Designing a minibinder against an ABM domain-containing protein

The site on this ABM domain-containing protein from an Actinomycetes bacterium posed a problem of mixed chemistry. Aliphatic and aromatic side chains, which favor burial, lay close to carboxylates and amides, which need water or a polar partner. A 63-residue helical minibinder had to accommodate both. All structures and binding effects described here were computed, not measured.

Target sequence: MSEPIVFISHHRVKPGKAEELKPLIAEIWSAMKTEKPRTLMNLAYVNEEGTEVAFMHAFADIEAMQLHWQGADERAQQAYEYIEPIRFEIYGAAGEQIVGGMRAEAAGGGATLTLWSEFVGGFLRLAPG

Starting binder sequence: MSRPGETRYQRFERRIAEAEAEYERLKAAGASSEELYEALLYVNMLIYLMNLFAGKEKREAEQ

Predicted complex (target, then binder):
């Protein structure tokens, strides 16, 4: 069984924008359920203070991750008014070029990338066993 | 790498074009499915990051 890839991004919510952001994300995430059938996890959470949002995604492989990122340009365009990136996290084997490129661009934008590259074990479960 | 006088948006556009050209080269060379998926993901990642970090500049340049 291939090791899953998990991508998590953390963004600061711009002052006064949290209440507009939530329904926008809910609509976009809902549409992705049918548009992105190979995305195993697609979640968004806001912190207790309403100042940060986390987006969480899981994929079985690089192909699924690539398919998820088709159309990401439009989604990112919608988001720039509301959020600023802070931290990106990649779990698993996304490839050296992906990791290196994202790390460089994150640093240039005042954000960071953390790579969790060594799989130790575990599973993803789509339904109870 | 940035070039003198190059804005961040212009740097993204250049890198995206280079990444697209590399994807096409790999495709023409008969690269494996895995290699092609990784190359295409890189193109899409750069586009995503461009919109996230340089989205306002992109919109202004396209008007």
């Amino acid at each position: 069984m291939s090791e899953p890839i998990v991508f998590i991004s953390h963004h600061r919510v711009k002052p006064g924008k949290a209440e507009e952001l939530k329904p926008l994300i809910a609509e976009i995430w809902s549409a992705m359920k049918t548009e992105k059938p190979r995305t195993l996890m697609n979640l968004a959470y806001v912190n207790e203070e309403g100042t940060e949002v986390a987006f969480m995604h899981a994929f079985a492989d690089i192909e699924a991750m690539q398919l998820h990122w088709q159309g990401a340009d439009e989604r990112a365009q919608q988001a720039y008014e509301y959020i600023e990136p802070i931290r990106f996290e990649i779990y698993g084997a996304a490839g050296e070029q992906i990791v290196g490129g994202m790390r460089a661009e994150a640093a240039g934008g005042g954000a960071t990338l953390t790579l969790w590259s060594e799989f130790v074990g575990g599973f993803l479960r789509l339904a109870p066993g | 790498m940035s070039r003198p006088g190059e804005t961040r948006y212009q740097r993204f556009e250049r890198r995206i074009a280079e990444a697209e050209a590399e994807y096409e080269r790999l495709k023409a060379a008969g690269a494996s499915s895995e290699e092609l998926y990784e190359a295409l993901l890189y193109v899409n990642m750069l586009i995503y990051l461009m919109n996230l970090f340089a989205g306002k500049e992109k919109r202004e340049a396209e008007q």

In the starting design, the binder's second helix laid Leu41, Met45, Tyr48, Leu52 and Phe53 along a target surface that included Trp69, Ile98, Met102, Pro85 and Phe88. From the first helix, Arg8, Arg11 and Arg15 formed salt bridges with target Glu105. Each mutant was made from and compared with the parent, meaning the best design up to that point. Edits always refer to binder positions.

Per the model, R8Y/L52Y moved binding downward. Binder Arg8 had paired with target Glu105; tyrosine kept hydrogen bonds to the nearby backbone and lay against Gly108 and Gly109, but gave up the salt bridge. Binder Leu52 had sat against target His11, Pro85 and Phe88, whereas Tyr52 left Phe88 and reached Ala76, Ala79, Tyr80 and Ile83. Either the lost charge or the larger ring could have been responsible, and the starting design remained the parent.

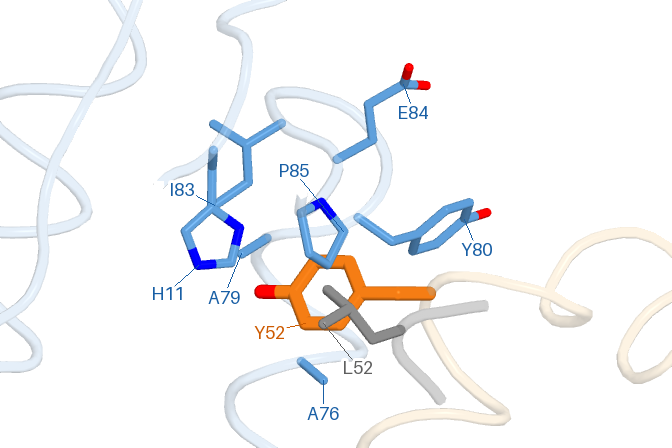
L52Y near target His11, Tyr80, Ile83 and Pro85, with the old side chain in gray, the new one in orange and target residues in blue. The close-ups each come from a single predicted structure, whose polar contacts are dashed; the text counts only contacts that most of the models share.

With L41Q/L52V engineered in, the binder was predicted to be a far looser partner, and the pair was dropped. Binder Leu41 had nestled among target Ile62, Met65, Gln66, Trp69 and Ile98. The mutant could not be placed reliably, so its contacts were unknown. Glutamine would bring a polar amide into largely nonpolar surroundings, and the shorter valine might fall short of target Pro85 and Phe88, but the two effects were not separated.

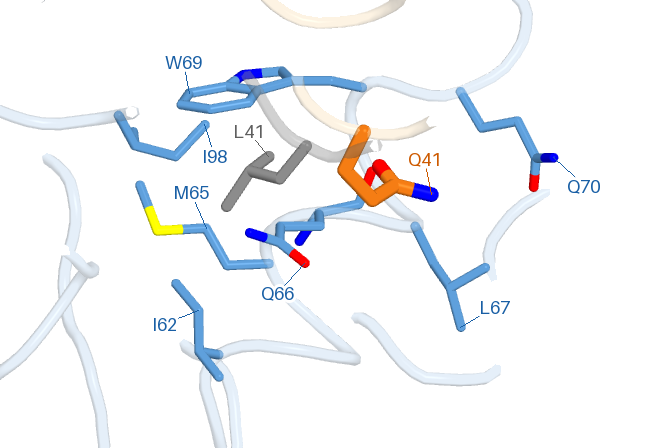
L41Q with target Ile62, Met65, Gln66, Trp69 and Ile98.

M45Q came out as a large loss for predicted binding and was discarded. Binder Met45 had lain against target Trp69, Ile98, Gly101 and Met102, and without it no trustworthy complex emerged. Glutamine is about as long as methionine, so polarity was the likelier problem: burying an amide costs water contacts that this patch could hardly replace.

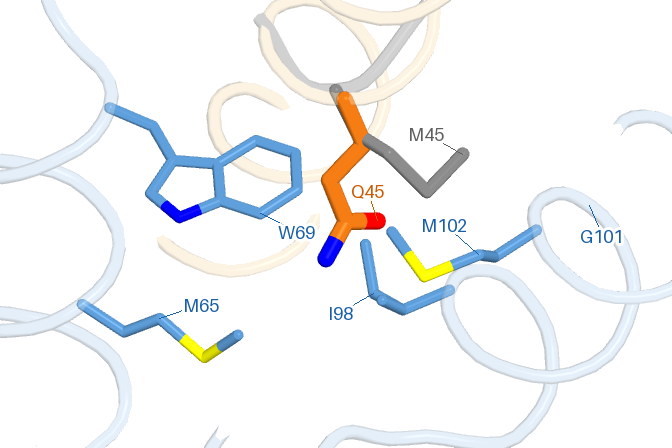
M45Q laid onto the earlier design's pose, with target Trp69, Ile98, Gly101 and Met102.

Modelled binding after E38H was far worse than that of the parent, which was kept. Binder Glu38 had only grazed target Ile62, Ile98 and the stretch from Ala94 to Glu96, yet the mutant had no dependable binding mode. Such light contacts did not explain so large an effect, though a rigid ring may have fitted less easily than a flexible chain.

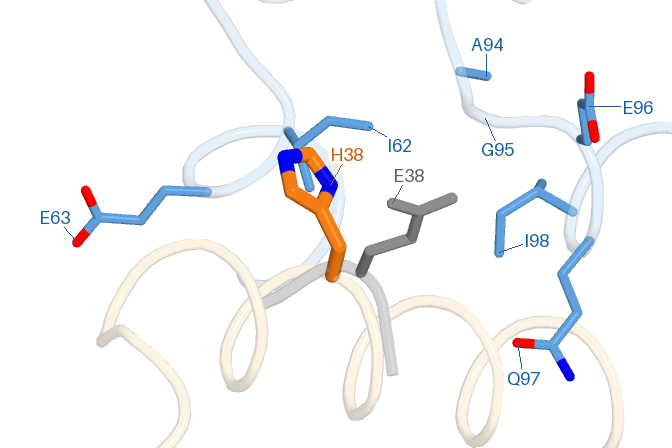
E38H laid onto the earlier design's pose, with target Ile62, Ala94, Gly95, Glu96 and Ile98.

The predicted effect of E38Y/Y42K was strongly unfavorable, and neither edit was retained. The pair put another ring at binder position 38 and removed Tyr42, which had rested on target Gln97 and Ile98. The binder's placement was again uncertain. The result agreed with a poor tolerance for rings at 38, but trading an aromatic face for a charged lysine could also have mattered.

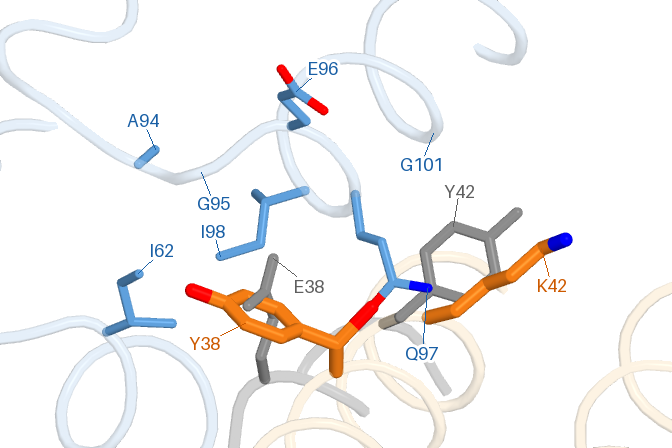
E38Y/Y42K with target Ile62, Gly95, Gln97 and Ile98.

With Y37K, affinity was expected to decrease, so the parent stood. Binder Tyr37 had leaned on target Glu63 and hydrogen-bonded to it. Lysine kept the contact and formed a salt bridge, while binder Arg59 gained another with target Glu81. The contacts did not account for the decline, a reminder that a new ion pair need not be a net gain.

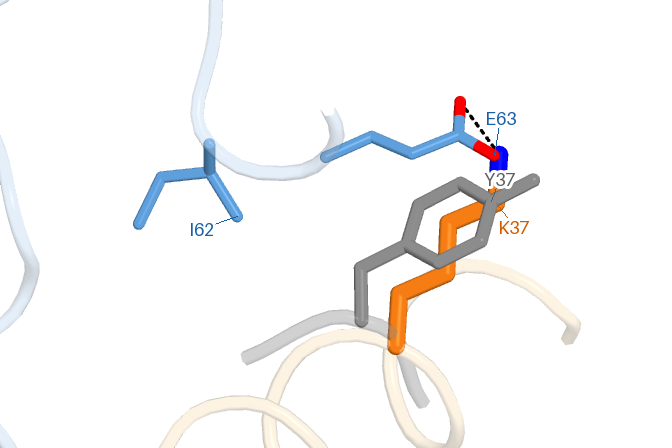
Y37K beside target Ile62 and Glu63.

The model moved binding sharply downward for L49A, which was set aside. Binder Leu49 had touched target Glu105, with Phe88 and Met102 nearby. The alanine mutant gave no reliable arrangement on the target. Leucine probably filled more space than its modest contact suggested, and cutting it to a methyl group may have left a gap between binder Met45 and Phe53.

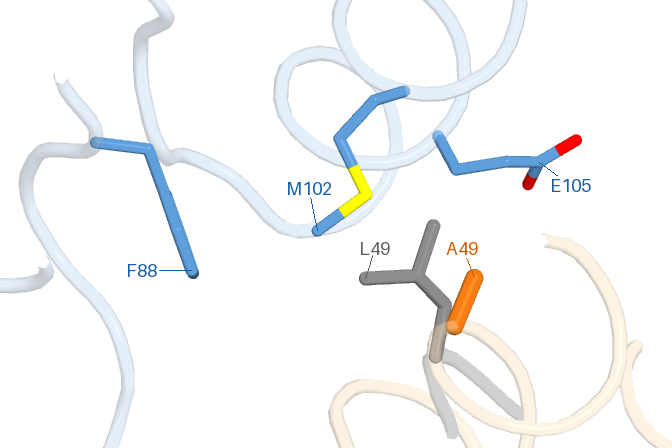
L49A with target Phe88, Met102 and Glu105.

Engineering in Y37E/L40R was predicted to leave the binder an essentially unchanged partner, and it was not adopted. Binder Glu37 touched target Glu63 and Gln66, bringing like charges together, while Arg40 lay against Gln66 as leucine had. Binder Arg59 also paired with target Glu81. These positions seemed to tolerate charge, although one edit could have offset the other.

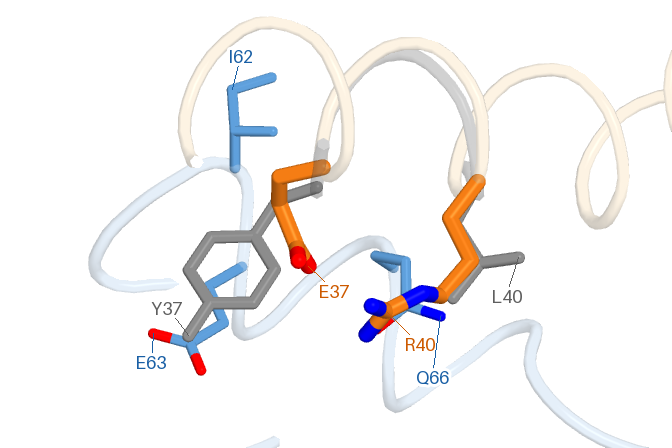
Y37E/L40R with target Ile62, Glu63 and Gln66.

S33R/Y37V was a gain for predicted binding and became the new parent. Binder Ser33 had made no lasting contact, but arginine reached target Glu63 and formed a salt bridge. Val37 gave up the tyrosine's hydrogen bond and settled against target Ile62, Glu63 and Gln66. The pair plausibly divided the work, with a compact nonpolar group on the surface and a long cation meeting the carboxylate. Neither edit was tested alone.

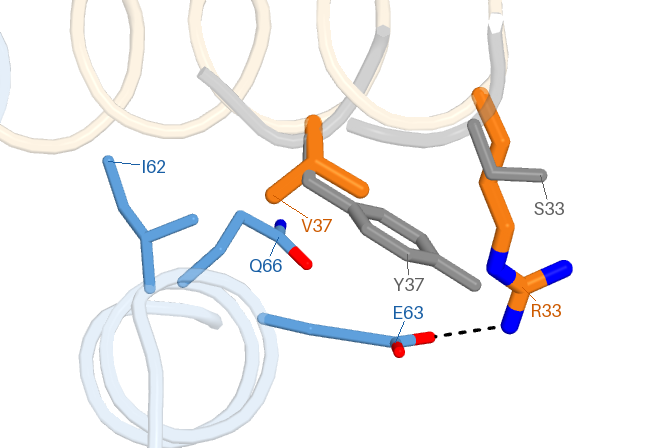
S33R/Y37V with target Ile62, Glu63 and Gln66.

Computed binding after N44D/K58Y was on par with that of the parent, so the edits were not carried forward. Binder Asp44 kept the asparagine's contact with target Trp69 and added a hydrogen bond to Gln66. Tyr58 rested on target Gln77, which lysine had only brushed, and binder Asn51, Arg59 and the Gly55 backbone gained hydrogen bonds to that glutamine. These bonds may have merely replaced ones to water.

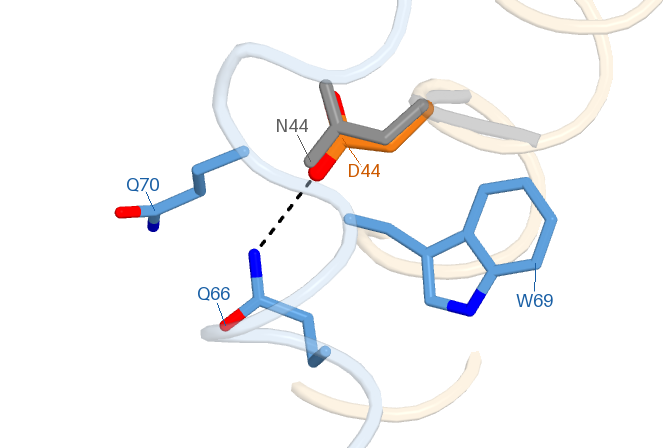
N44D with target Gln66, Trp69 and Gln70.

The predicted effect of G55Y was about null, and the parent was unchanged. Binder Gly55 had scarcely met target Tyr80, whereas tyrosine covered both Gln77 and Tyr80. However, binder Arg59 lost its hydrogen bond to Tyr80, and Asn51 exchanged contact with target Ala76 for a hydrogen bond to Gln77. There was apparently room for a ring, but gains and losses seemed to cancel.

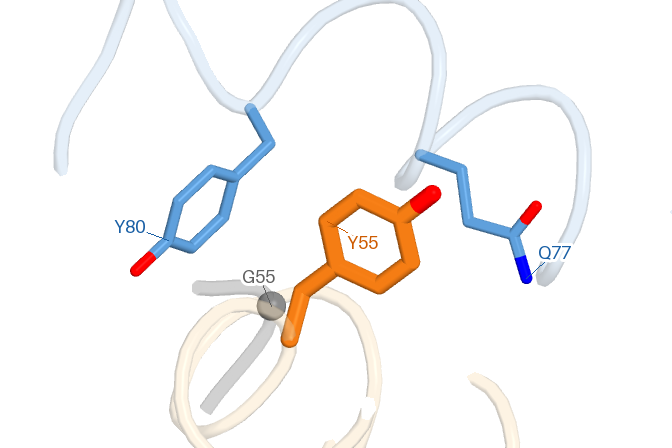
G55Y beside target Gln77 and Tyr80.

With Y48N, affinity was expected to fall steeply, and the edit was rejected. Binder Tyr48 had spanned target Trp69, Ala72 and Ala76. Asparagine still touched Trp69 and hydrogen-bonded to its backbone, but lost the alanines. The binder shifted, breaking the bridge from its Arg33 to target Glu63 and pulling its Val37 off Ile62 and Glu63. The ring's bulk probably helped seat the whole helix.

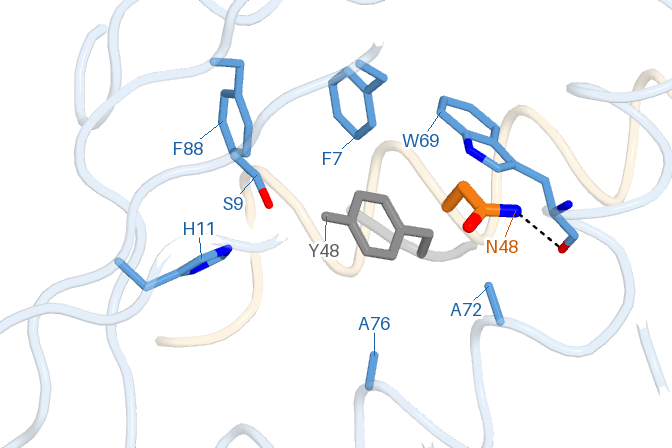
Y48N with target Phe7, His11, Trp69, Ala72 and Ala76.

Per the model, E34R moved binding upward, and it joined S33R/Y37V in the parent. Binder Glu34 had no persistent contact, while arginine lay against target Ile62. Farther along, binder Asn51 gained a hydrogen bond and Lys58 a salt bridge to target Asp73, although Tyr48 lost touch with Ala72 and Ala76. Arginine's aliphatic stem may have suited Ile62, and the charge reversal may have eased repulsion near target Glu63.

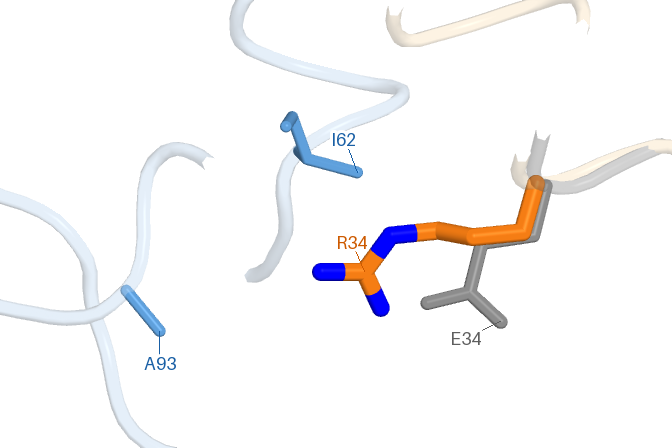
E34R with target Ile62 and Ala93.

Engineering in F53H/R59S made the binder a much looser partner in the prediction, so both edits were dropped. Binder Phe53 had covered target Pro85, Phe88, Glu105, Ala106 and Gly109; the smaller, more polar histidine only skimmed Pro85 and Glu105. Ser59 lost the arginine's contact with target Tyr80, and binder Arg8 let go of Glu105 and Gly108. Poorer nonpolar coverage was a plausible cause, but R59S could have contributed.

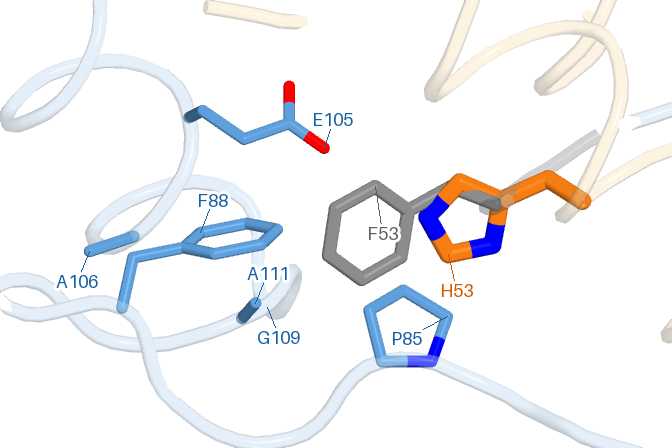
F53H with target Pro85, Phe88, Glu105, Ala106 and Gly109.

K58E amounted to a large loss for modelled binding and was not kept. Binder Lys58 had paired with target Asp73, whereas glutamate found no stable partner, and binder Asn51 lost its hydrogen bond to Asp73 too. Tyrosine at 58 had been tolerated alongside N44D in an earlier parent, so the added negative charge may have mattered beyond the missing lysine.

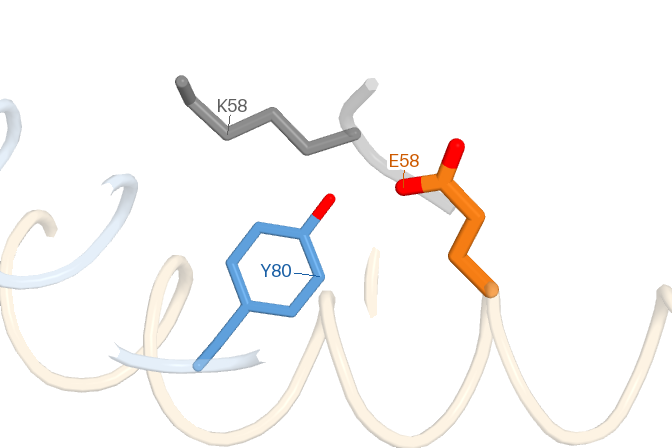
K58E near target Tyr80, with the old binder laid onto the new pose.

Predicted binding after L52Y alone was far worse than that of the parent, which stayed in place. As before, binder Tyr52 kept target His11 and Pro85 and reached Ala76, Tyr80 and Ile83, but left Phe88. Binder Asn51 lost contact with target Gln77, and Lys56 with Tyr80. Leucine's branched shape appeared to fit better than the longer ring, suggesting that this edit had also contributed to the decline with R8Y/L52Y.

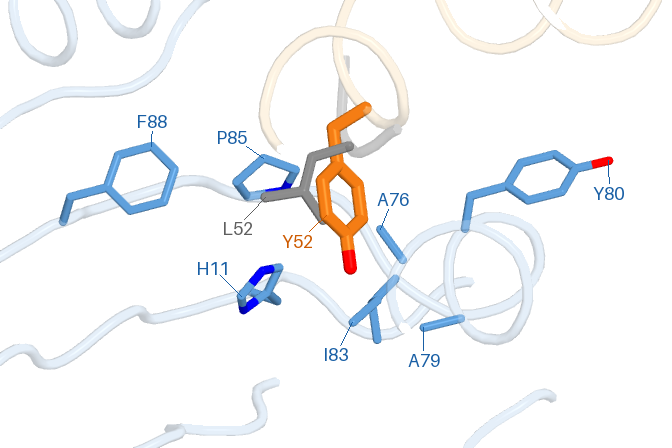
L52Y with target His11, Ala76, Tyr80, Ile83, Pro85 and Phe88.

The best design overall was S33R/E34R/Y37V. It had a confidently modelled interface and was predicted to bind far better than the starting design.

Final binder sequence: MSRPGETRYQRFERRIAEAEAEYERLKAAGASRRELVEALLYVNMLIYLMNLFAGKEKREAEQ

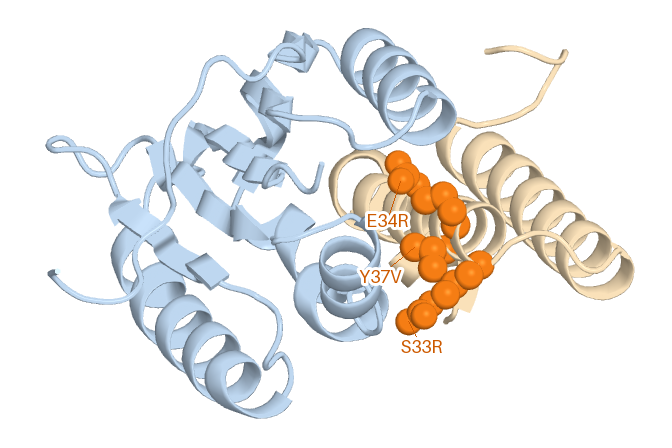
The final complex, with the target in pale blue, the binder in pale orange and the side chains that differ from the start as orange spheres.

The predictions favored a continuous nonpolar face on the binder's second helix: methionine at 45 against target Trp69 and Met102, a full-sized ring at 48, and leucines at 49 and 52. Leu41, Tyr42 and Phe53 also belonged to this face, though they were changed only in pairs. Around it, the predictions favored arginine at 34 beside target Ile62, and arginine at 33 together with valine at 37 near Glu63. The best design also retained Lys58 facing target Asp73 and the first helix's arginines around Glu105.

The changes to avoid were polar or shortened side chains in the nonpolar face, tyrosine at 52, rings at 38, lysine at 37 and glutamate at 58. Extra contacts around target Gln77 and Tyr80 brought no predicted benefit. The target appeared to want a closely fitted hydrophobic core, with well-placed positive charge at its edges.